Q: The target is a MoaD/ThiS family protein from Candidatus Methanosuratincola sp.

Target sequence: MKVRVTYMAVLRGVSEIPEREIEFNGSTLGDLVEFLRATEPAALKSRMFDESSRMRADIVVFINDADSMLTGGMAAPLKDGDEVVFLPSVHGG

Starting minibinder: GVSLEDVFDELKREFLEELRDYFGDDVDEELEEEFLEEFEKEMRLFFRLFRNRFGGPNPDDDDVVLSPEAAEMFVNFFRSFIDDIVEEFRRRSQ

Predicted complex (target, then binder):
């Protein structure tokens, strides 16, 4: 499956390529996040994941502009060509 | 209220000021245009997501008017993104 991933705000700042297509084996947001946990550079992972390897609670994930929590959180289905945006909210308060 | 396009214009000016402060004489018009295009794409994406997150009305993009409070929230939220974009361009130009 292939999706477009965009990292925003502080995640963009620690990413070499903040917008790219990612090809991975899976069908859900959780599968994508597992792939990113395994493949992304340490600087990005330290900003995305906590000490328990869970994605930080202040990161909002959008699938085609919809908050992923409305479509199943980590179980949310993905399709080829979906746009997935990771937006940390730590700056706004 | 505050026009969305006026907010965008202000953020573009701020971005260009920071870009020029960082690069000084090292940025030319072509590179500046390239960075501005990328910045505008990201800024419009941020606003689209900001609107969805805060549950605002879904008006036409050209006619969007924000309360002063909403405009301030968006500008403050997006200002750290300007810093991140300039930092990324710094790394790419090194």
């Amino acid at each position: 499956m292939k999706v477009r991933v965009t990292y925003m705000a502080v995640l963009r700042g620690v990413s070499e390529i903040p917008e790219r297509e990612i090809e991975f084996n899976g069908s859900t947001l959780g599968d994508l996040v597992e792939f990113l946990r395994a493949t992304e550079p340490a600087a990005l992972k330290s900003r995305m994941f906590d000490e328990s390897s869970r994605m930080r609670a202040d990161i909002v994930v959008f699938i085609n502009d919809a908050d992923s929590m409305l479509t199943g959180g980590m179980a949310a289905p993905l399709k080829d060509g979906d746009e997935v945006v990771f937006l940390p909210s730590v700056h706004g308060g | 209220g505050v026009s969305l396009e006026d907010v965008f214009d202000e953020l573009k000016r701020e971005f260009l000021e920071e870009l020029r402060d960082y690069f000084g004489d090292d940025v030319d018009e072509e590179l500046e245009e390239e960075f501005l295009e990328e910045f505008e794409k990201e800024m419009r994406l941020f606003f689209r997501l900001f609107r969805n997150r805060f549950g605002g009305p879904n008006p036409d993009d050209d006619d969007v008017v924000l309360s002063p409070e909403a405009a301030e929230m968006f500008v403050n939220f997006f200002r750290s993104f300007i810093d991140d974009i300039v930092e990324e361009f710094r790394r790419r130009s090194q």

A: All structures here are modelled, so every effect on binding is a prediction rather than a measurement.

Q: What happens with valine in place of Glu38 and lysine in place of Glu42, in the binder's second helix? The starting design has no reliable placement on the target, so their contacts are unknown.

A: This mutant ranks lower, and the start remains the baseline. It cannot be placed reliably either, so contacts offer no explanation.

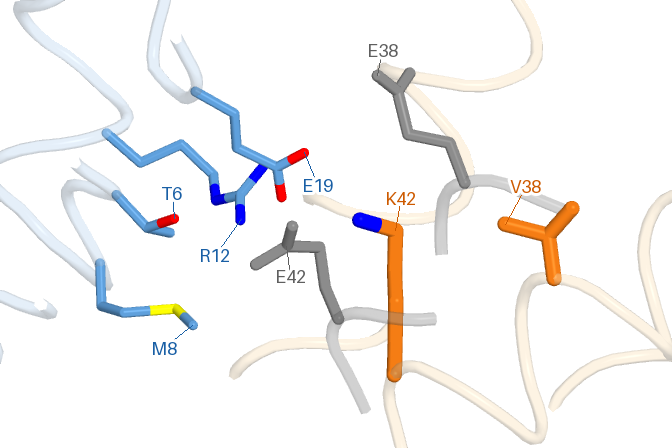
Valine 38 and lysine 42 near target Met8, Arg12 and Glu19, with old side chains gray, new ones orange and target residues blue. Throughout, dashed lines are the polar contacts of just the one model drawn; the text follows the consensus of the predictions, so the two can differ.

Q: And aspartate in place of Glu42, alone?

A: That is predicted to be advantageous and becomes the baseline. The binder now has a defined position, with Asp42 lying against target Met8 and Arg12, forming a salt bridge to Arg12 and a hydrogen bond to the backbone of Ala9. Aspartate keeps the charge but is one carbon shorter, which probably sets its carboxylate at the right reach for both partners.

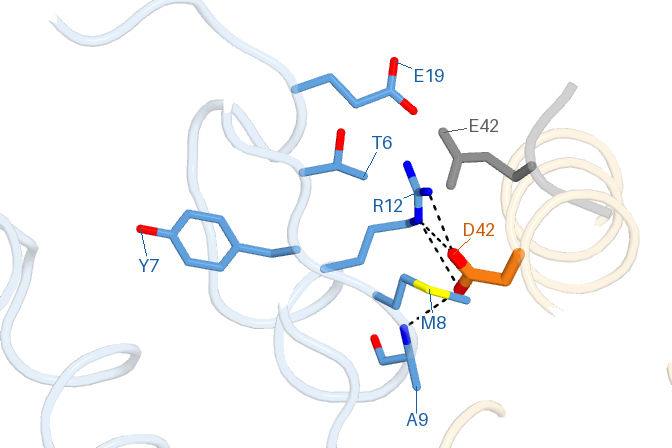
Aspartate replacing Glu42, with target Met8, Ala9 and Arg12.

Q: What about tyrosine in place of Leu49 and asparagine in place of Phe81? Leu49 rests on target Phe62 and Asp65, while Phe81, in the third helix, covers target Ala9, Leu87 and Val90.

A: The modelled interaction gets much weaker, and the binder loses its defined position. Tyrosine may crowd the interface, or asparagine may leave a nonpolar patch uncovered. Asp42 remains the only substitution kept.

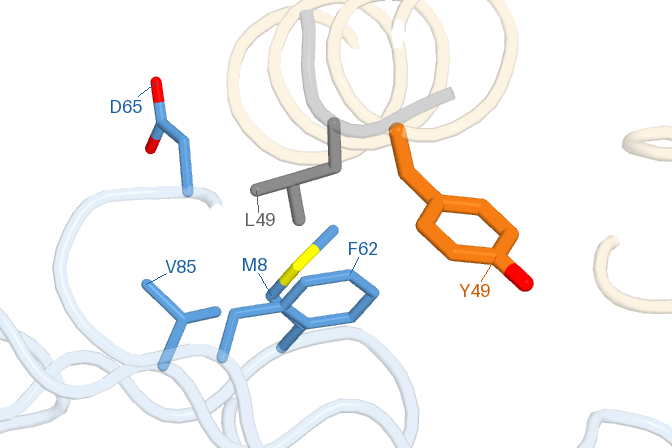
Tyrosine replacing Leu49, overlaid on the baseline's pose, with target Phe62 and Asp65.

Q: Take threonine in place of Arg48 and glutamine in place of Glu88. Arg48 forms salt bridges with target Asp65 and Glu83; Glu88 touches target Gly13 and hydrogen-bonds to the Val14 backbone.

A: The pair is predicted to be very damaging and is dropped. No dependable complex emerges. Short, neutral threonine cannot replace arginine's salt bridges, a plausible cause, though glutamine's share is unknown.

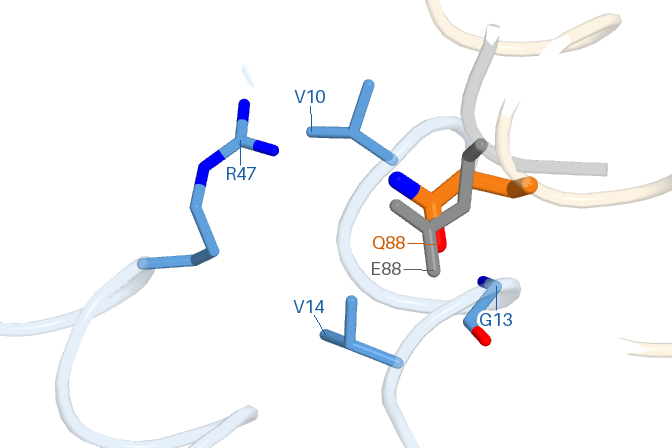
Glutamine replacing Glu88, with target Gly13, Val14 and Arg47.

Q: Suppose we put tyrosine in place of Leu45, asparagine in place of Phe50, threonine in place of Ile85 and arginine in place of Glu88. On the target, Leu45 meets Met8 and Val85, Phe50 meets Phe62 and Leu87, Ile85 grazes Ala9, and Glu88 sits by Gly13 and Val14.

A: The mutant ranks far lower, so the baseline stands. Its placement is uncertain. Adding polar groups to several hydrophobic contacts probably spoils their fit, but no single substitution can be blamed.

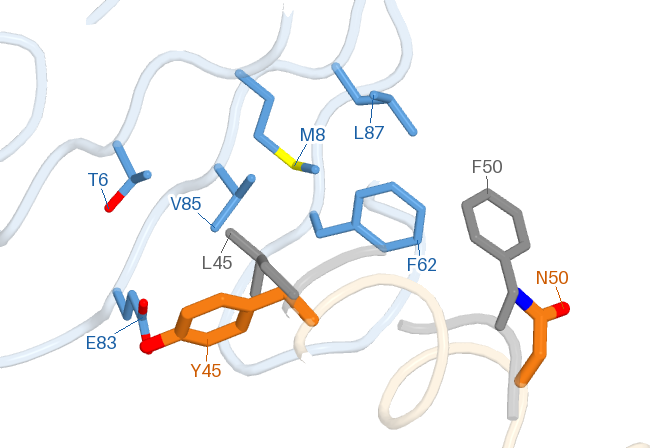
Tyrosine 45 and asparagine 50, overlaid on the baseline's pose, with target Met8, Phe62, Val85 and Leu87.

Q: How does phenylalanine fare in place of Ser80, which lies against target Val90?

A: It is predicted to be tolerated, with no clear gain, and is not kept. The ring only brushes Val90, so its extra surface apparently goes unused. Binder Glu88 gains a salt bridge to target Arg47 without shifting the ranking.

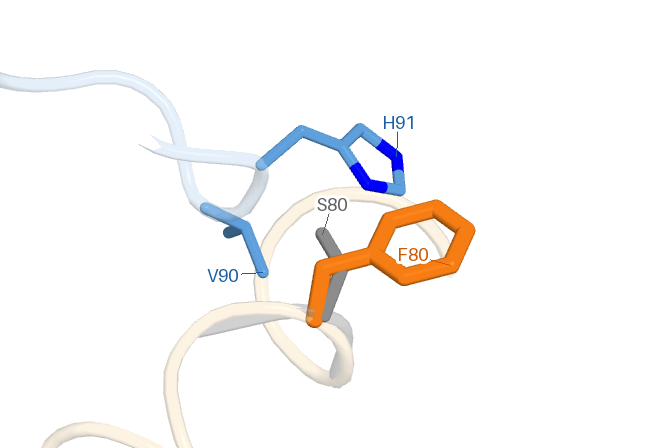
Phenylalanine replacing Ser80, with target Val90 and His91.

Q: And glutamate in place of Asp21, a first-helix residue with no lasting target contact?

A: The ranking is about level, and the baseline stays. Glu21 is also clear of the target, which probably explains the indifference. Elsewhere, binder Lys41 comes near the similarly charged target Arg12.

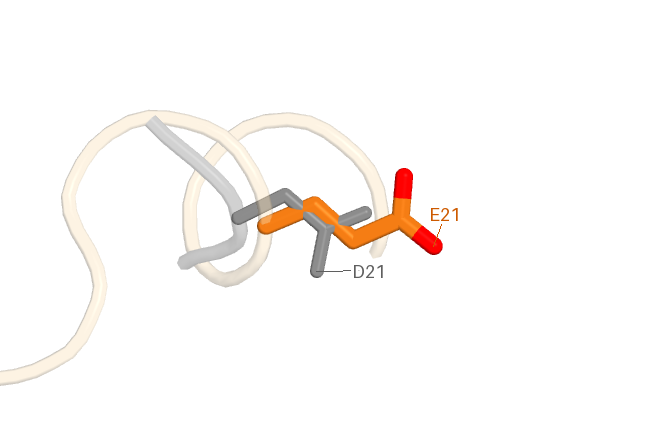
Glutamate replacing Asp21, with no target residue close enough to show.

Q: What of isoleucine in place of Leu45 and asparagine in place of Arg48? The leucine contacts target Met8 and Val85, and the arginine pairs with target Asp65 and Glu83.

A: This mutant is predicted to bind much more weakly and is set aside. It has no trustworthy placement. Removing the positive charge at 48 is again a suspect, although isoleucine, branched nearer the backbone, could also fit poorly.

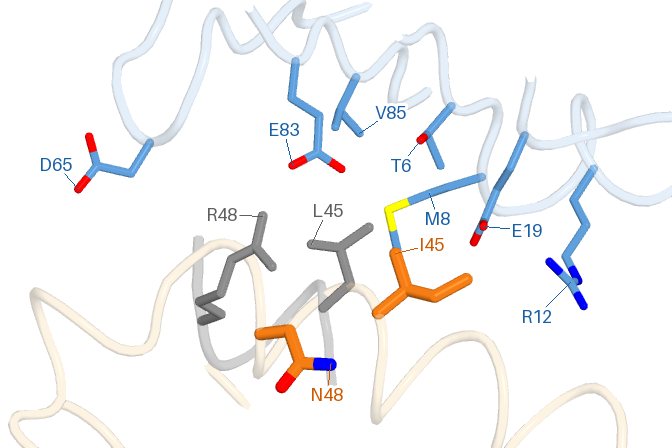
Isoleucine 45 and asparagine 48, with target Met8, Asp65, Glu83 and Val85.

Q: Consider asparagine in place of Glu38, glutamate in place of Asn76, glutamine in place of Phe77 and leucine in place of Glu88. Glu38 touches target Arg12, residues 76 and 77 make no steady contact, and Glu88 touches target Gly13 and bonds to the Val14 backbone.

A: The modelled interaction gets stronger, and all four join the baseline. Leu88 trades the hydrogen bond for packing against Gly13 and Val14. Asn38 stays on Arg12, now joined by binder Lys41 despite its like charge. Gln77 skims target Val90, and Glu76 makes no steady contact. Leucine's nonpolar fit may help, but the credit belongs to the group.

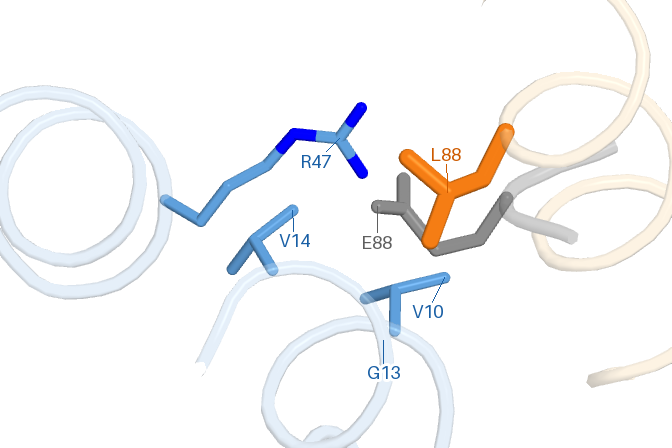
Leucine replacing Glu88, with target Gly13 and Val14.

Q: What follows from lysine in place of Arg48, the partner of target Asp65 and Glu83, with leucine in place of Phe50, which lies on target Phe62 and Leu87?

A: The mutant ranks far lower and is not adopted. Lys48 keeps the bridge to Asp65 but loses Glu83, and Leu50 no longer holds contact with the target. Both substitutions look conservative, yet lysine lacks arginine's broad, forked tip and leucine lacks the ring's reach. Either could matter.

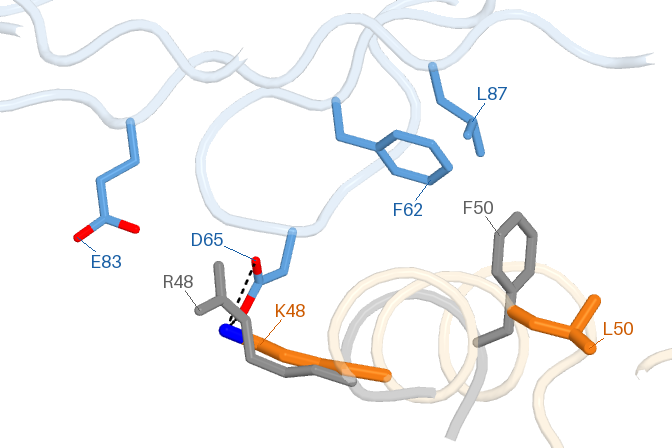
Lysine 48 and leucine 50, with target Phe62, Asp65, Glu83 and Leu87.

Q: Now take tyrosine in place of both Asn38 and Arg48, lysine in place of Phe50 and asparagine in place of Arg51. Asn38 touches target Arg12, Phe50 covers target Phe62 and Leu87, both arginines pair with target Asp65, and Arg48 also reaches Glu83.

A: The set is predicted to be severely damaging, and the baseline holds. The binder finds no clear position. Likely reasons are the lost salt bridges and a charge facing hydrophobic residues.

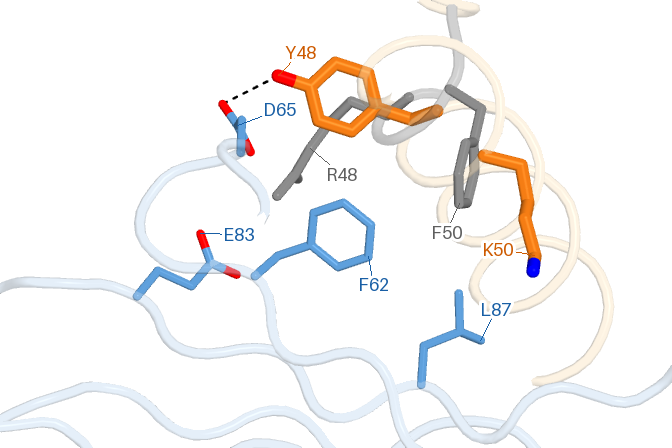
Lysine 50 and tyrosine 48, with target Phe62, Asp65, Glu83 and Leu87.

Q: What does alanine in place of Phe50 do alone, given the ring's contact with target Phe62 and Leu87?

A: The modelled interaction gets weaker, so phenylalanine stays. Ala50 makes no steady target contact. This substitution isolates the position and suggests that it needs a large hydrophobic side chain to reach the target's strands.

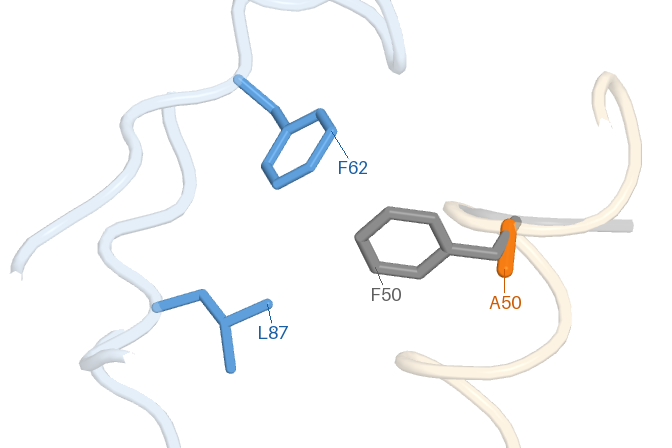
Alanine replacing Phe50, with target Phe62 and Leu87.

Q: And glycine in place of Asn52, which is in the second helix but has no persistent target contact?

A: It is predicted to be tolerated, ranking about the same, and is not carried forward. Gly52 also stays off the target, so there is probably little to lose here.

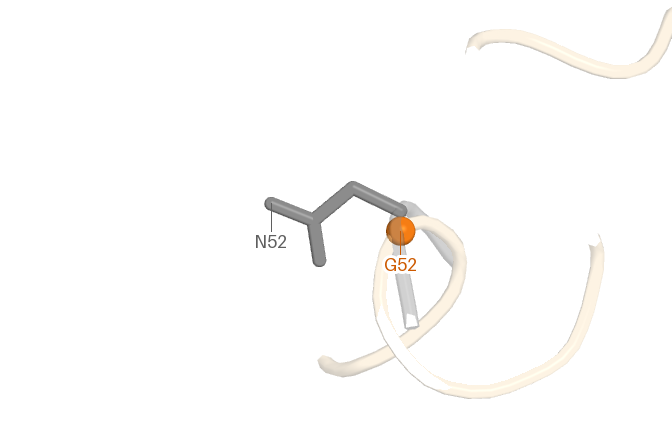
Glycine replacing Asn52, with no target residue close enough to show.

Q: How about arginine in place of Leu45, over target Met8 and Val85, and phenylalanine in place of Leu49, beside target Phe62 and Asp65?

A: Binding is predicted to be much weaker, and both leucines stay. The complex is no longer well defined. A charge on the nonpolar patch, a ring too bulky for its space, or both could be responsible.

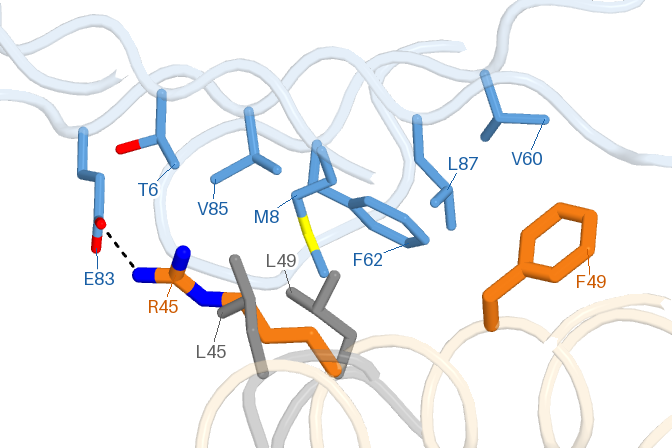
Arginine 45 and phenylalanine 49, with target Met8, Phe62 and Val85.

Q: What about aspartate in place of Asn38, which touches target Arg12?

A: It ranks lower, so asparagine is retained. Asp38 still touches Arg12 but forms no salt bridge, while binder Asp84 loses contact with target Val10 and binder Leu88 with target Val14. The contacts do not clearly explain the drop, but a nearby opposite charge evidently guarantees no gain.

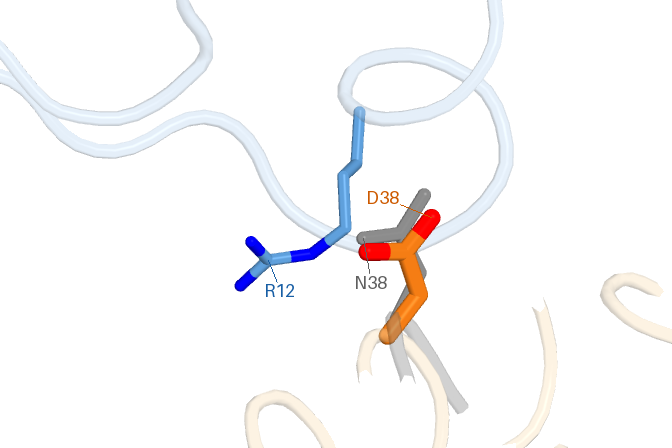
Aspartate replacing Asn38, with target Arg12.

Q: Take glutamine in place of Met43 and glutamate in place of Arg91. Met43 has no steady target contact, and Arg91, in the third helix, sits near target Arg47.

A: This mutant is predicted to bind much more tightly and becomes the baseline. Glu91 forms a salt bridge with Arg47, Gln43 stays off the target, and binder Asp84 loses its contact with target Val10. Turning repulsion into attraction is the likeliest reason, although Glu91 is not tested alone.

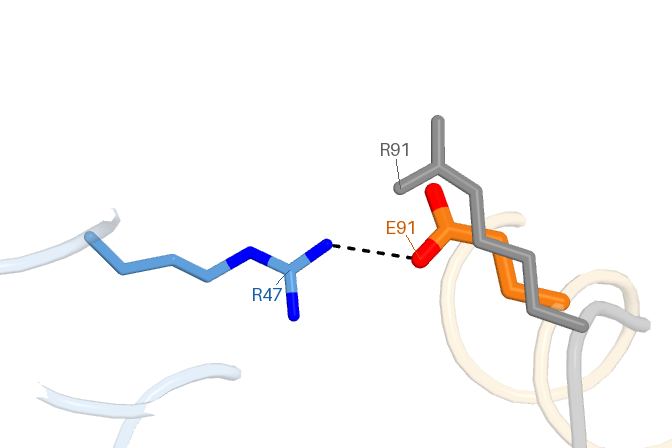
Glutamate replacing Arg91, with target Arg47.

Q: And glutamate in place of Tyr22, serine in place of Asp28, aspartate in place of Asn38 and methionine in place of Ile85? The first two have no lasting target contact, Asn38 meets target Arg12, and Ile85 grazes target Ala9 and Val10.

A: The combination ranks far lower and is discarded. Asp38 stays against Arg12, Met85 rests on Ala9, and Glu22 and Ser28 remain off the target. Aspartate 38 is unfavorable alone and may contribute, but the contacts do not explain so large a fall.

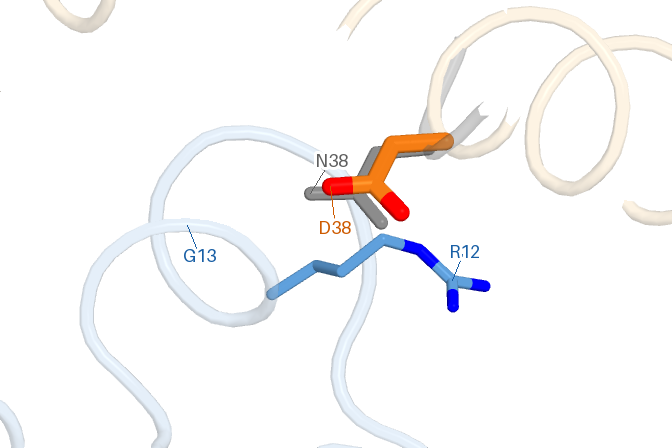
Aspartate replacing Asn38, with target Arg12 and Gly13.

Q: What happens with threonine in place of Asp42, asparagine in place of Leu45, tyrosine in place of Leu49 and glutamate in place of Asp84? On the target, Asp42 engages Met8, Ala9 and Arg12, Leu45 meets Met8 and Val85, Leu49 meets Phe62 and Asp65, and Asp84 brushes Val10 and Val90.

A: The modelled interaction gets far weaker, leaving the baseline unchanged. No reliable placement survives, probably because the carboxylate at 42 and the central leucines disappear together.

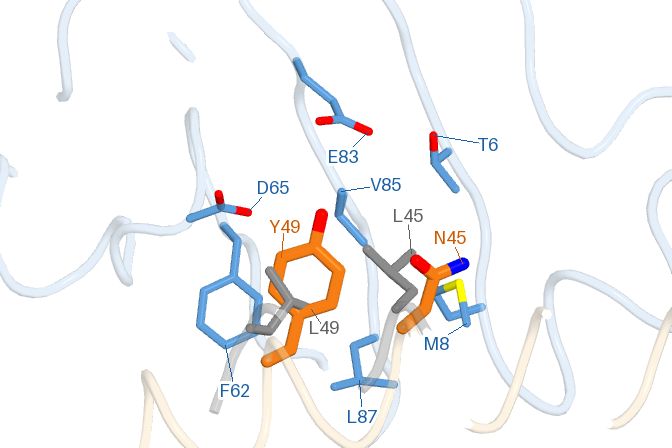
Tyrosine 49 and asparagine 45, with target Met8, Phe62, Asp65 and Val85.

Q: Which design is best overall?

A: The one carrying Asn38, Asp42, Gln43, Glu76, Gln77, Leu88 and Glu91. It ranks far higher than the start, and its interface is modelled with confidence.

Final sequence: GVSLEDVFDELKREFLEELRDYFGDDVDEELEEEFLENFEKDQRLFFRLFRNRFGGPNPDDDDVVLSPEAAEMFVEQFRSFIDDIVELFRERSQ

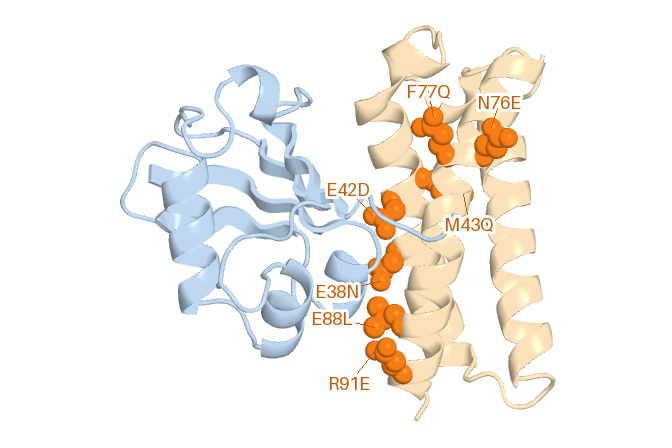
The final complex, with the target pale blue, the binder pale orange and side chains that differ from the start as orange spheres.

Q: What does this target want from a binder?

A: The predictions favor a hydrophobic center bordered by matched charges. Binder Leu45, Phe46, Leu49, Phe50 and Phe81 cover target Met8, Ala9, Phe62, Val85 and Leu87, while Leu88 lies on target Gly13 and Val14. Around them, the binder needs a short acid at 42 for target Arg12 and the Ala9 backbone, and does best with arginines at 48 and 51 for target Asp65, the one at 48 also reaching Glu83. An acid at 91 suits target Arg47.

The predictions argue against shrinking Phe50, putting aspartate at 38 or facing target Arg47 with a positive charge. They also disfavor replacing Arg48 or putting polar or bulkier side chains in the center, though that evidence comes from combined substitutions. The individual changes at 21, 52 and 80 make little predicted difference.